The target is chloroplastic FAD synthetase 1 (RIBF1) from Arabidopsis thaliana.

Target sequence: AEGLSPVAGGIVALGKFDALHIGHRELAIQAARIGTPYLLSFVGLAEVLGWKPRAPIVAKCDRKRVLSSWASYCGNIAPVEFEIEFASVRHLNPQQFVEKLSRELRVCGVVAGENYRFGYRASGDASELVRLCKDFGISAYIINSVMDKNQVSVNTEEEDSKSKERGQVSSTRVRHALAAGDVRYVTELLGRPHRVISRTRTQDLTSKRGRISLQTSSLLNLPPGNGVYKACSLIVGDKHPISCKVIVDTSNLYIETEEERFHNSDESQEFQLLGIEFG

Starting nanobody, numbered sequentially along the chain: ELQLVESGGGLVQAGGSLTVSCAASGFTFDYYAMGWSRQAPGKERELVAAITDGGSTWYADTVKGRFTISRDNAKNTLYLQMNSLKPEDTAMYYCAAKPSFWGNDLSEDFDYWGQGTQVTVSG

A model of the two together, with the target as the first chain:
């Protein structure tokens, strides 16, 4: 700690950024309007809290690509994610956390949602964040929740522009939509097609008459529910995406493509990352 | 293993009251934020109330003033008292849990839920 923190002078978006959905993106957009945007992420949560880890919505190796895609919304500056060990902050009360932001991390400002909670036992709320930030010389900006207003899936002659609001965009909604196989709705919630990453042996990338078979255990993040997905893209390395059909079942994921041969010529690496975009 | 078991659902007339409860086990209840979600036929699931491990609450606008969430940490039990019930409140009600705290938006990101208990409000 002799030097400045990686986020010194920046504007830090506060939240739980598991899905990187459009609500998370809005926090980054607002931070970018004020200064250099960062996202604060906690690591080590499952270990500290004693829970079984869940499959992430966004593969860790894919998070930078997603954040880079937000540059066009953020004044051509992609937000940077920085990680804090949860164990190091778990016990802090709200004042101690804001002190850490000010004195240790040296941030210039923070952006948080209106329902944000922080500090030990979630004792701090958004209004307390504003008050404490003022006391410690940090700017604080509270952002309205992003609502899921544009879904008219029911199309039930629900009239007018007074369509029923389905509630807040959330990681819970993303997980439910994925489980239901509703990849179009997932795209709306995320603001991008859902991409599943597999760490796949190179020998398994060789098409067997237009079909690749993968075990679900090779996936690095949450796939959609069992079903057939006709409008998918397969991404192998930095090559152009290949149109495909994907069949998801409990144990396996099958990729069917018109291309008879698409494995990397002469790649000697034993494993490769394979991207599968749904929708 | 984390388990959430809802009970107390049933049929009630409009304007009536009902309390549903959720028994929790398999985790340190005191370290979790808890909530109630509901799903009516043909509709998306909606979080209606949440409560932090420290007792701070949040309510959806559709239920604010009518519903009260509470918890009894000694009994590992979550409650939702529903007053002035309307036919629109008819739904399957699910107990939800998420690890407390830090960066939690109380209104999103619940990770675990139970099987639900049916509440039906006749008009």
């Amino acid at each position: 700690a002799e030097g400045l923190s990686p986020v010194a002078g920046g504007i830090v978006a506060l939240g739980k950024f598991d899905a990187l959905h459009i609500g998370h993106r809005e926090l980054a957009i607002q931070a970018a309007r004020i200064g250099t945007p960062y996202l604060l992420s906690f690591v080590g949560l499952a270990e500290v809290l004693g829970w079984k880890p869940r499959a992430p919505i966004v593969a860790k190796c894919d998070r930078k690509r997603v954040l880079s895609s937000w540059a066009s919304y953020c004044g051509n500056i992609a937000p940077v994610e920085f990680e804090i060990e949860f164990a190091s902050v778990r016990h802090l009360n709200p004042q101690q956390f804001v002190e850490k932001l000010s004195r240790e991390l040296r941030v210039c400002g923070v952006v948080a949602g209106e329902n944000y909670r922080f500090g030990y036992r979630a004792s701090g709320d958004a209004s307390e964040l504003v008050r404490l930030c003022k006391d410690f010389g940090i700017s604080a900006y509270i952002i309205n929740s992003v609502m899921d207003k544009n879904q008219v899936s029911v199309n039930t002659e629900e009239e007018d522009s007074k369509s029923k609001e389905r509630g807040q965009v959330s990681s819970t909604r993303v997980r439910h939509a994925l489980a239901a196989g509703d990849v179009r709705y997932v795209t709306e919630l995320l603001g991008r097609p859902h991409r599943v990453i597999s760490r796949t042996r190179t020998q398994d990338l060789t098409s067997k008459r237009g079909r690749i078979s993968l075990q679900t255990s090779s996936l690095l993040n949450l796939p959609p529910g069992n079903g057939v997905y006709k409008a998918c893209s397969l991404i192998v390395g930095d090559k152009h995406p290949i149109s495909c059909k994907v069949i998801v079942d409990t144990s396996n994921l099958y990729i069917e493509t018109e291309e008879e041969r698409f494995h990397n010529s002469d790649e000697s690496q034993e494993f490769q990352l394979l991207g599968i975009e749904f929708g | 293993e984390l388990q959430l078991v809802e009970s107390g659902g049933g049929l009630v007339q409009a304007g009536g009251s009902l309390t549903v409860s959720c028994a929790a086990s398999g985790f340190t209840f005191d370290y979790y934020a808890m909530g109630w979600s509901r799903q009516a036929p043909g509709k998306e699931r909606e979080l209606v109330a949440a409560i932090t491990d420290g007792g701070s609450t949040w309510y959806a606008d559709t239920v604010k003033g009518r519903f009260t969430i509470s918890r009894d940490n000694a009994k590992n039990t979550l409650y939702l008292q529903m007053n002035s019930l309307k036919p629109e409140d008819t739904a399957m009600y699910y107990c939800a849990a998420k690890p407390s705290f830090w960066g939690n938006d109380l209104s999103e990101d619940f990770d675990y839920w139970g099987q639900g208990t049916q509440v039906t409000v006749s008009g």

Every structure and every shift in binding below is a model's prediction; none is measured.

The first variant changes the nanobody's proline 99 to leucine and leucine 106 to methionine, both in CDR3. Pro99 rests against the target's Trp51, while Leu106 only grazes target Asn115 and Arg117. Per the model, binding moves downward relative to the starting design, which remains our reference. The nanobody can no longer be placed with confidence. Losing proline's rigid ring may loosen the loop, though either change could be responsible.

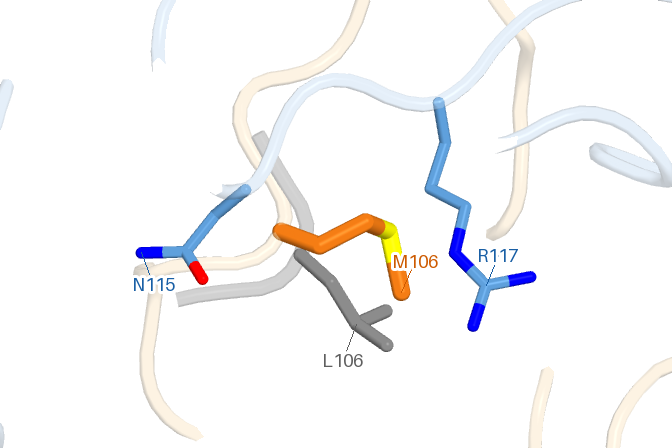
Leucine 106 to methionine, with the old side chain in gray, the new one in orange, and target Asn115 and Arg117 in blue. Dashes in these pictures mark polar contacts in a single prediction; the discussion ignores those that don't recur across predictions.

Next come aspartate 105 to threonine and glutamate 108 to threonine, also in CDR3. Asp105 lies against target Asn115 and hydrogen-bonds to Gln168, and Glu108 touches target Ser170. For this binder, predicted association is disfavored relative to the reference. No reliable pose emerges, so it is unclear whether the cost comes from removing two negative charges or from adding two branched side chains.

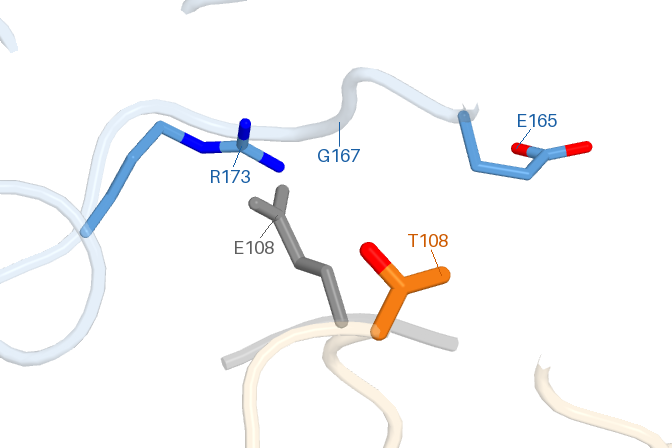
Glutamate 108 to threonine near target Glu165, Gly167 and Arg173, with the old binder overlaid on the new pose.

Another variant pairs aspartate 53 to serine, in CDR2, with leucine 106 to isoleucine. Asp53 sits against target Arg121, and Leu106 has only its glancing contact with target Asn115 and Arg117. This variant is predicted to bind far more strongly, and it becomes the reference.

Ser53 now hydrogen-bonds with target Arg121, and its neighbors Thr52 and Gly54 add bonds to the same stretch of target backbone. Ile106 makes a backbone-to-backbone bond with target Asn115 and leans on Arg117, although the binder's Ser107 loses its bond to Asn115. Both binder loops seem to settle more closely against the target, but the two changes cannot be credited separately.

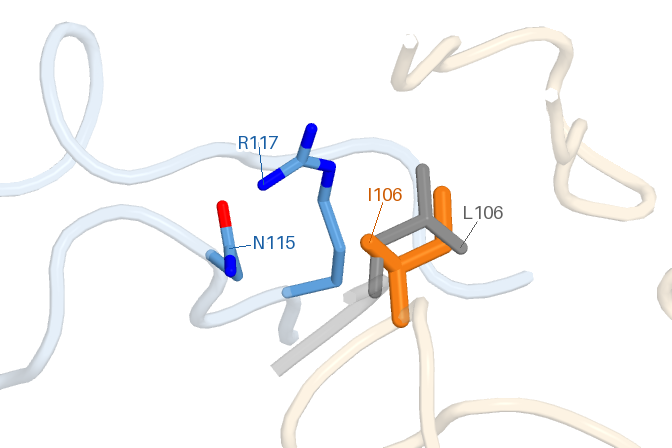
Leucine 106 to isoleucine beside target Asn115 and Arg117.

On that background, a variant changes serine 56 to threonine and isoleucine 106 back to leucine. Ser56, in CDR2, hydrogen-bonds to target Arg117, the same residue that Ile106 leans on. Interaction with the target is expected to be strongly disfavored, so neither change is kept. The model finds no convincing placement. Removing isoleucine may undo a useful fit, or threonine's extra methyl group may crowd the arginine.

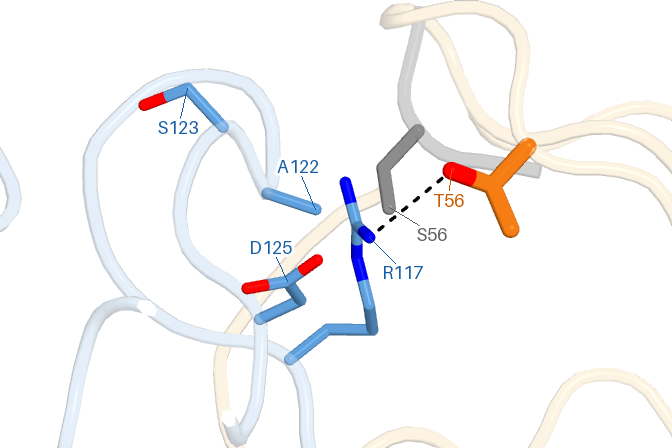
Serine 56 to threonine with target Arg117, Ala122, Ser123 and Asp125.

A single change, isoleucine 106 to aspartate, replaces the residue that bonds to target Asn115 and lies along Arg117. Modelled binding falls far below the reference, and the pose becomes uncertain. An acid beside an arginine might look attractive, but arginine also has a hydrocarbon stem. This spot probably suits a nonpolar side chain better than a charge that must shed water to fit.

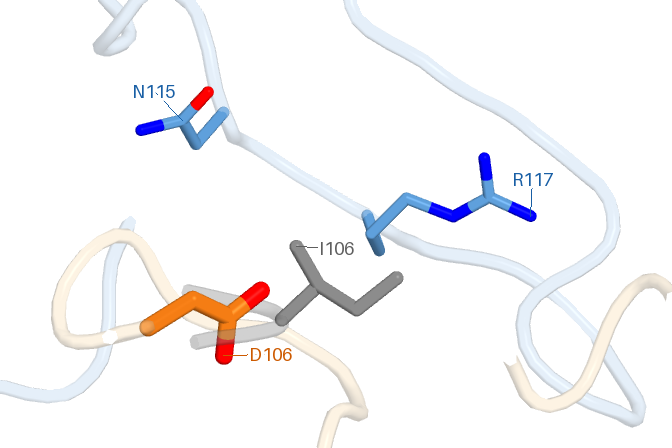
Isoleucine 106 to aspartate next to target Asn115 and Arg117.

Over in CDR2, the next change is threonine 52 to glutamine. Thr52 touches target Ala122 and hydrogen-bonds to the backbone of both Arg121 and Ala122. Computed association is heavily disfavored relative to the reference. There is no trustworthy pose to inspect, but threonine holds its hydroxyl close to the main chain, and the longer glutamine probably overshoots those partners.

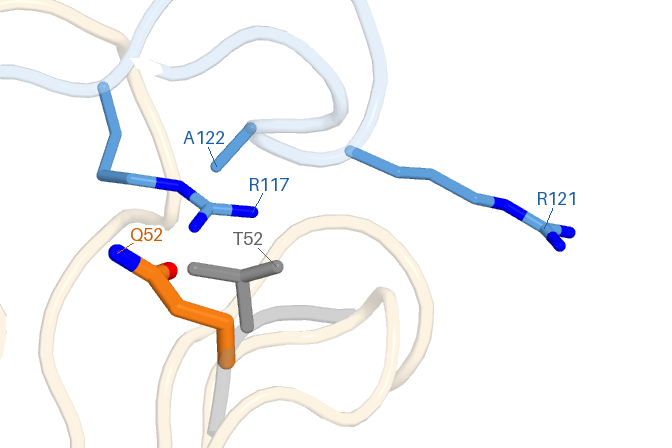
Threonine 52 to glutamine among target Arg117, Arg121 and Ala122.

Phenylalanine 101 to tyrosine adds a hydroxyl to a CDR3 residue that, in the reference, just brushes target Ala122. The model expects this variant to bind much more strongly, making it the new reference.

Tyr101 nestles against target Leu49, Trp51, Phe86 and Arg121, and its backbone bonds to that of Ala122. In CDR1, the binder's Tyr31 gains contacts with target Leu49 and Trp51, while Thr52 in CDR2 gives up its bond to target Arg121. No hydrogen bond appears for the added hydroxyl itself, so the benefit may come from seating the ring differently and drawing CDR1 in.

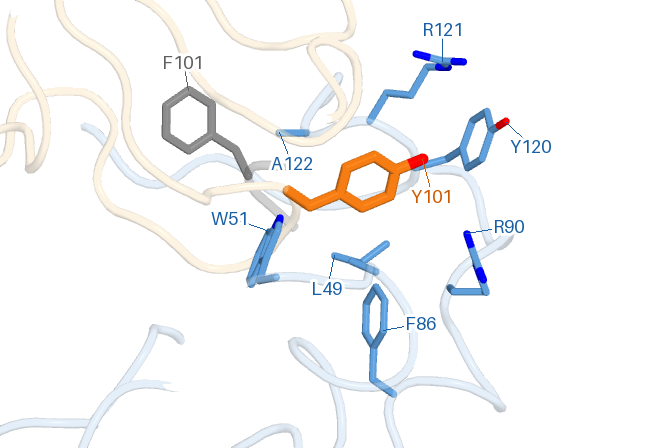
Phenylalanine 101 to tyrosine with target residues including Leu49, Trp51, Phe86, Arg121 and Ala122.

The following variant changes tyrosine 31 to tryptophan. Tyr31 contacts target Leu49 and Trp51, bonds to Trp51 through its backbone, and hydrogen-bonds to Arg90. Under this change, the predicted interaction is sharply disfavored. Trp31 finds no lasting hold on the target. The binder's Tyr32 also loses target Trp51, and its Tyr101 loses target Leu49, suggesting that the bulkier ring unsettles the whole aromatic cluster.

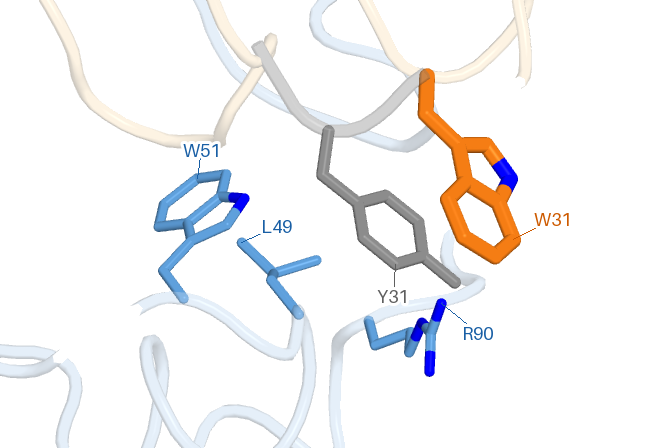
Tyrosine 31 to tryptophan near target Leu49, Trp51 and Arg90.

Back in CDR3 comes asparagine 104 to tryptophan. Asn104 meets target Arg117 through a backbone-to-backbone hydrogen bond. According to the model, binding moves neither up nor down to any real extent, and the reference stands. Trp104 keeps that bond and adds no contact of its own, which may explain the tie. New contacts from the binder's Glu44 to target Glu165 and Arg166 bring no evident gain.

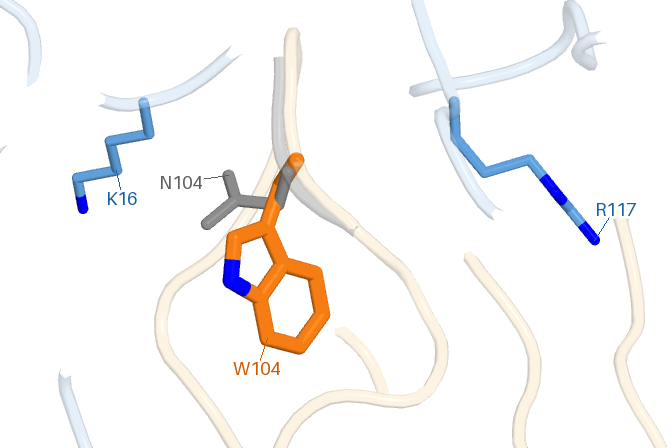
Asparagine 104 to tryptophan beside target Lys16 and Arg117.

Asparagine 104 to phenylalanine alters the same residue, with its main-chain bond to target Arg117. Predicted association is favored over the reference, and the change is carried forward. Phe104 preserves the bond and also presses against target Arg117 and Ala122, packing that tryptophan does not achieve. That apparently outweighs two lost contacts, from binder Trp102 to target Phe118 and from binder Gly103 to target Lys16.

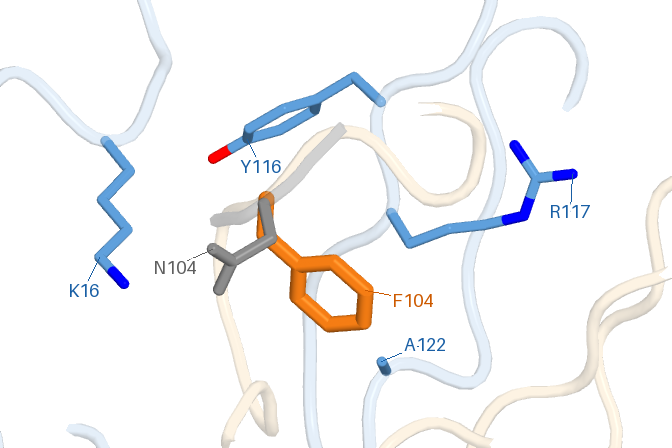
Asparagine 104 to phenylalanine with target Lys16, Tyr116, Arg117 and Ala122.

Next is serine 53 to glutamine. Ser53 bonds to target Arg121 through both its backbone and its hydroxyl. This variant is predicted to bind about as strongly as the reference, so serine stays. Gln53 keeps the backbone bond and trades the other for packing against Arg121. Elsewhere, the two contacts just lost return while others slip away, and the gains and losses plausibly cancel.

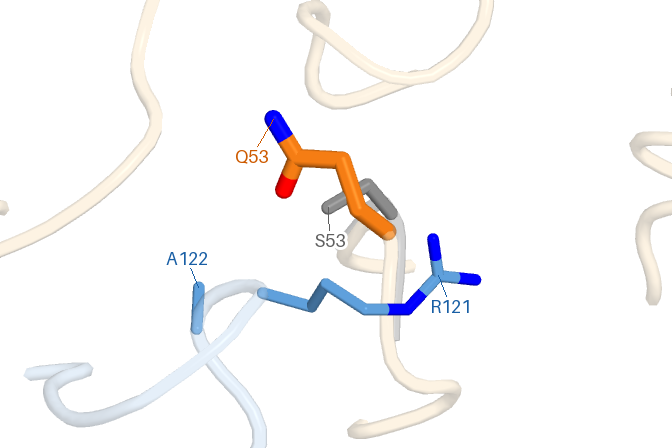
Serine 53 to glutamine beside target Arg121 and Ala122.

Phenylalanine 110 to lysine changes a CDR3 residue in only faint contact with target Thr172. Interaction is expected to be greatly disfavored, and the change is dropped. The model cannot settle on a pose, and so slight a contact does not explain the loss. The ring may support the loop's own fold, or a positive charge may be unwelcome here.

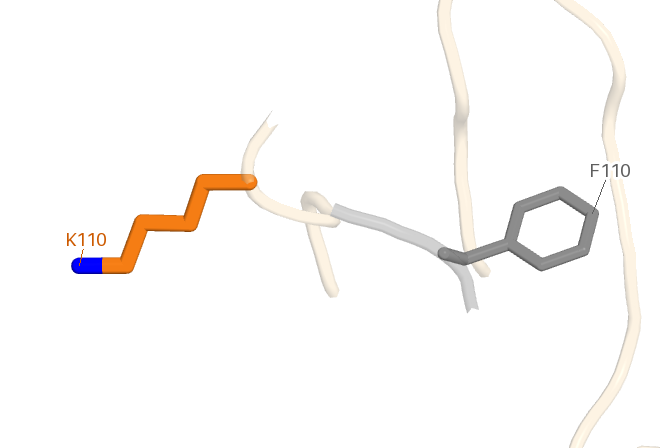
Phenylalanine 110 to lysine, with the old binder overlaid on the new pose and no target residue close enough to draw.

Another pair combines threonine 52 to aspartate with aspartate 109 to serine. Thr52 touches target Arg117 and Ala122 and, in this reference, bonds to the backbone of Arg121 and Ala122. Asp109, in CDR3, hydrogen-bonds with target Ser170 and Thr172 and forms a salt bridge with Arg173. Modelled binding drops steeply relative to the reference, with no dependable pose. Aspartate cannot donate hydrogen bonds as threonine's hydroxyl does, and serine cannot form a salt bridge, so either change could be costly.

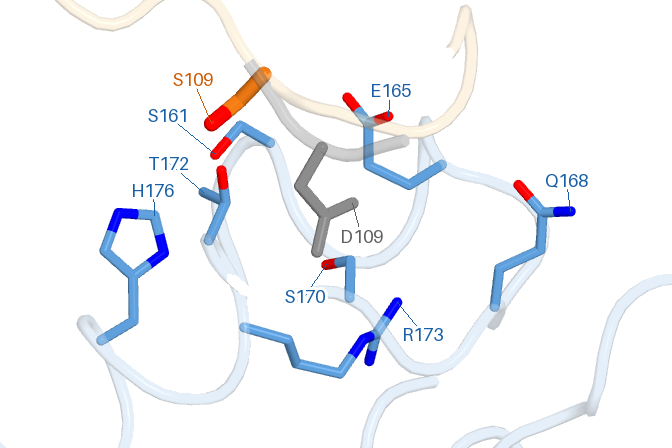
Aspartate 109 to serine with target residues including Ser170, Thr172, Arg173 and His176.

A further variant changes tryptophan 58 to glutamate and aspartate 109 to threonine. Trp58, in CDR2, skims target Asn115 and Arg117, while Asp109 holds target Ser170, Thr172 and Arg173. Computed association is strongly disfavored relative to the reference. Glu58 makes no stable target contact, Thr109 touches only target His176, and the binder's Tyr31 and Thr52 lose contacts too. Both variants that remove Asp109 fare poorly, which points toward its salt bridge, though neither isolates it.

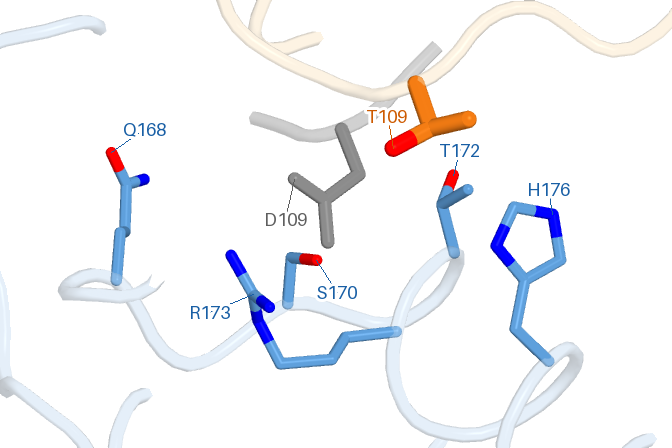
Aspartate 109 to threonine near target Gln168, Ser170, Thr172, Arg173 and His176.

The best design overall carries aspartate 53 to serine, phenylalanine 101 to tyrosine, asparagine 104 to phenylalanine and leucine 106 to isoleucine. Its interface is confidently modelled, and it is predicted to bind far better than the starting nanobody.

Final sequence: ELQLVESGGGLVQAGGSLTVSCAASGFTFDYYAMGWSRQAPGKERELVAAITSGGSTWYADTVKGRFTISRDNAKNTLYLQMNSLKPEDTAMYYCAAKPSYWGFDISEDFDYWGQGTQVTVSG

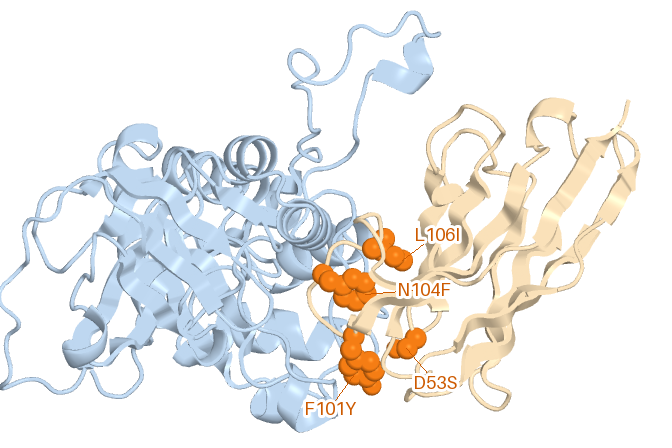
The whole final complex, with the target in pale blue, the binder in pale orange, and side chains that differ from the start as orange spheres.

Against this target, the predictions favor aromatic side chains of the right size. The binder's Tyr31, Tyr32 and Tyr101 gather with Pro99 around target Trp51. Its Trp102, never varied here, fills a largely hydrophobic patch that includes target Phe42, Phe86, Val89, Leu92 and Phe97.

Along the target loop from Asn115 to Ala122, they favor backbone hydrogen bonds supported by snug packing. On the binder, that means threonine at 52, a neutral polar residue such as serine or glutamine at 53, phenylalanine at 104 and isoleucine at 106. Aspartate at 109, facing target Arg173, also looks worth keeping.

The predictions argue against tryptophan at binder position 31, glutamine at 52, aspartate at 106 and lysine at 110, where even a residue with little target contact seems to matter. Replacing the binder's Pro99, Ser56, Trp58, Asp105 or Glu108 also deserves caution, although that evidence comes only from paired changes.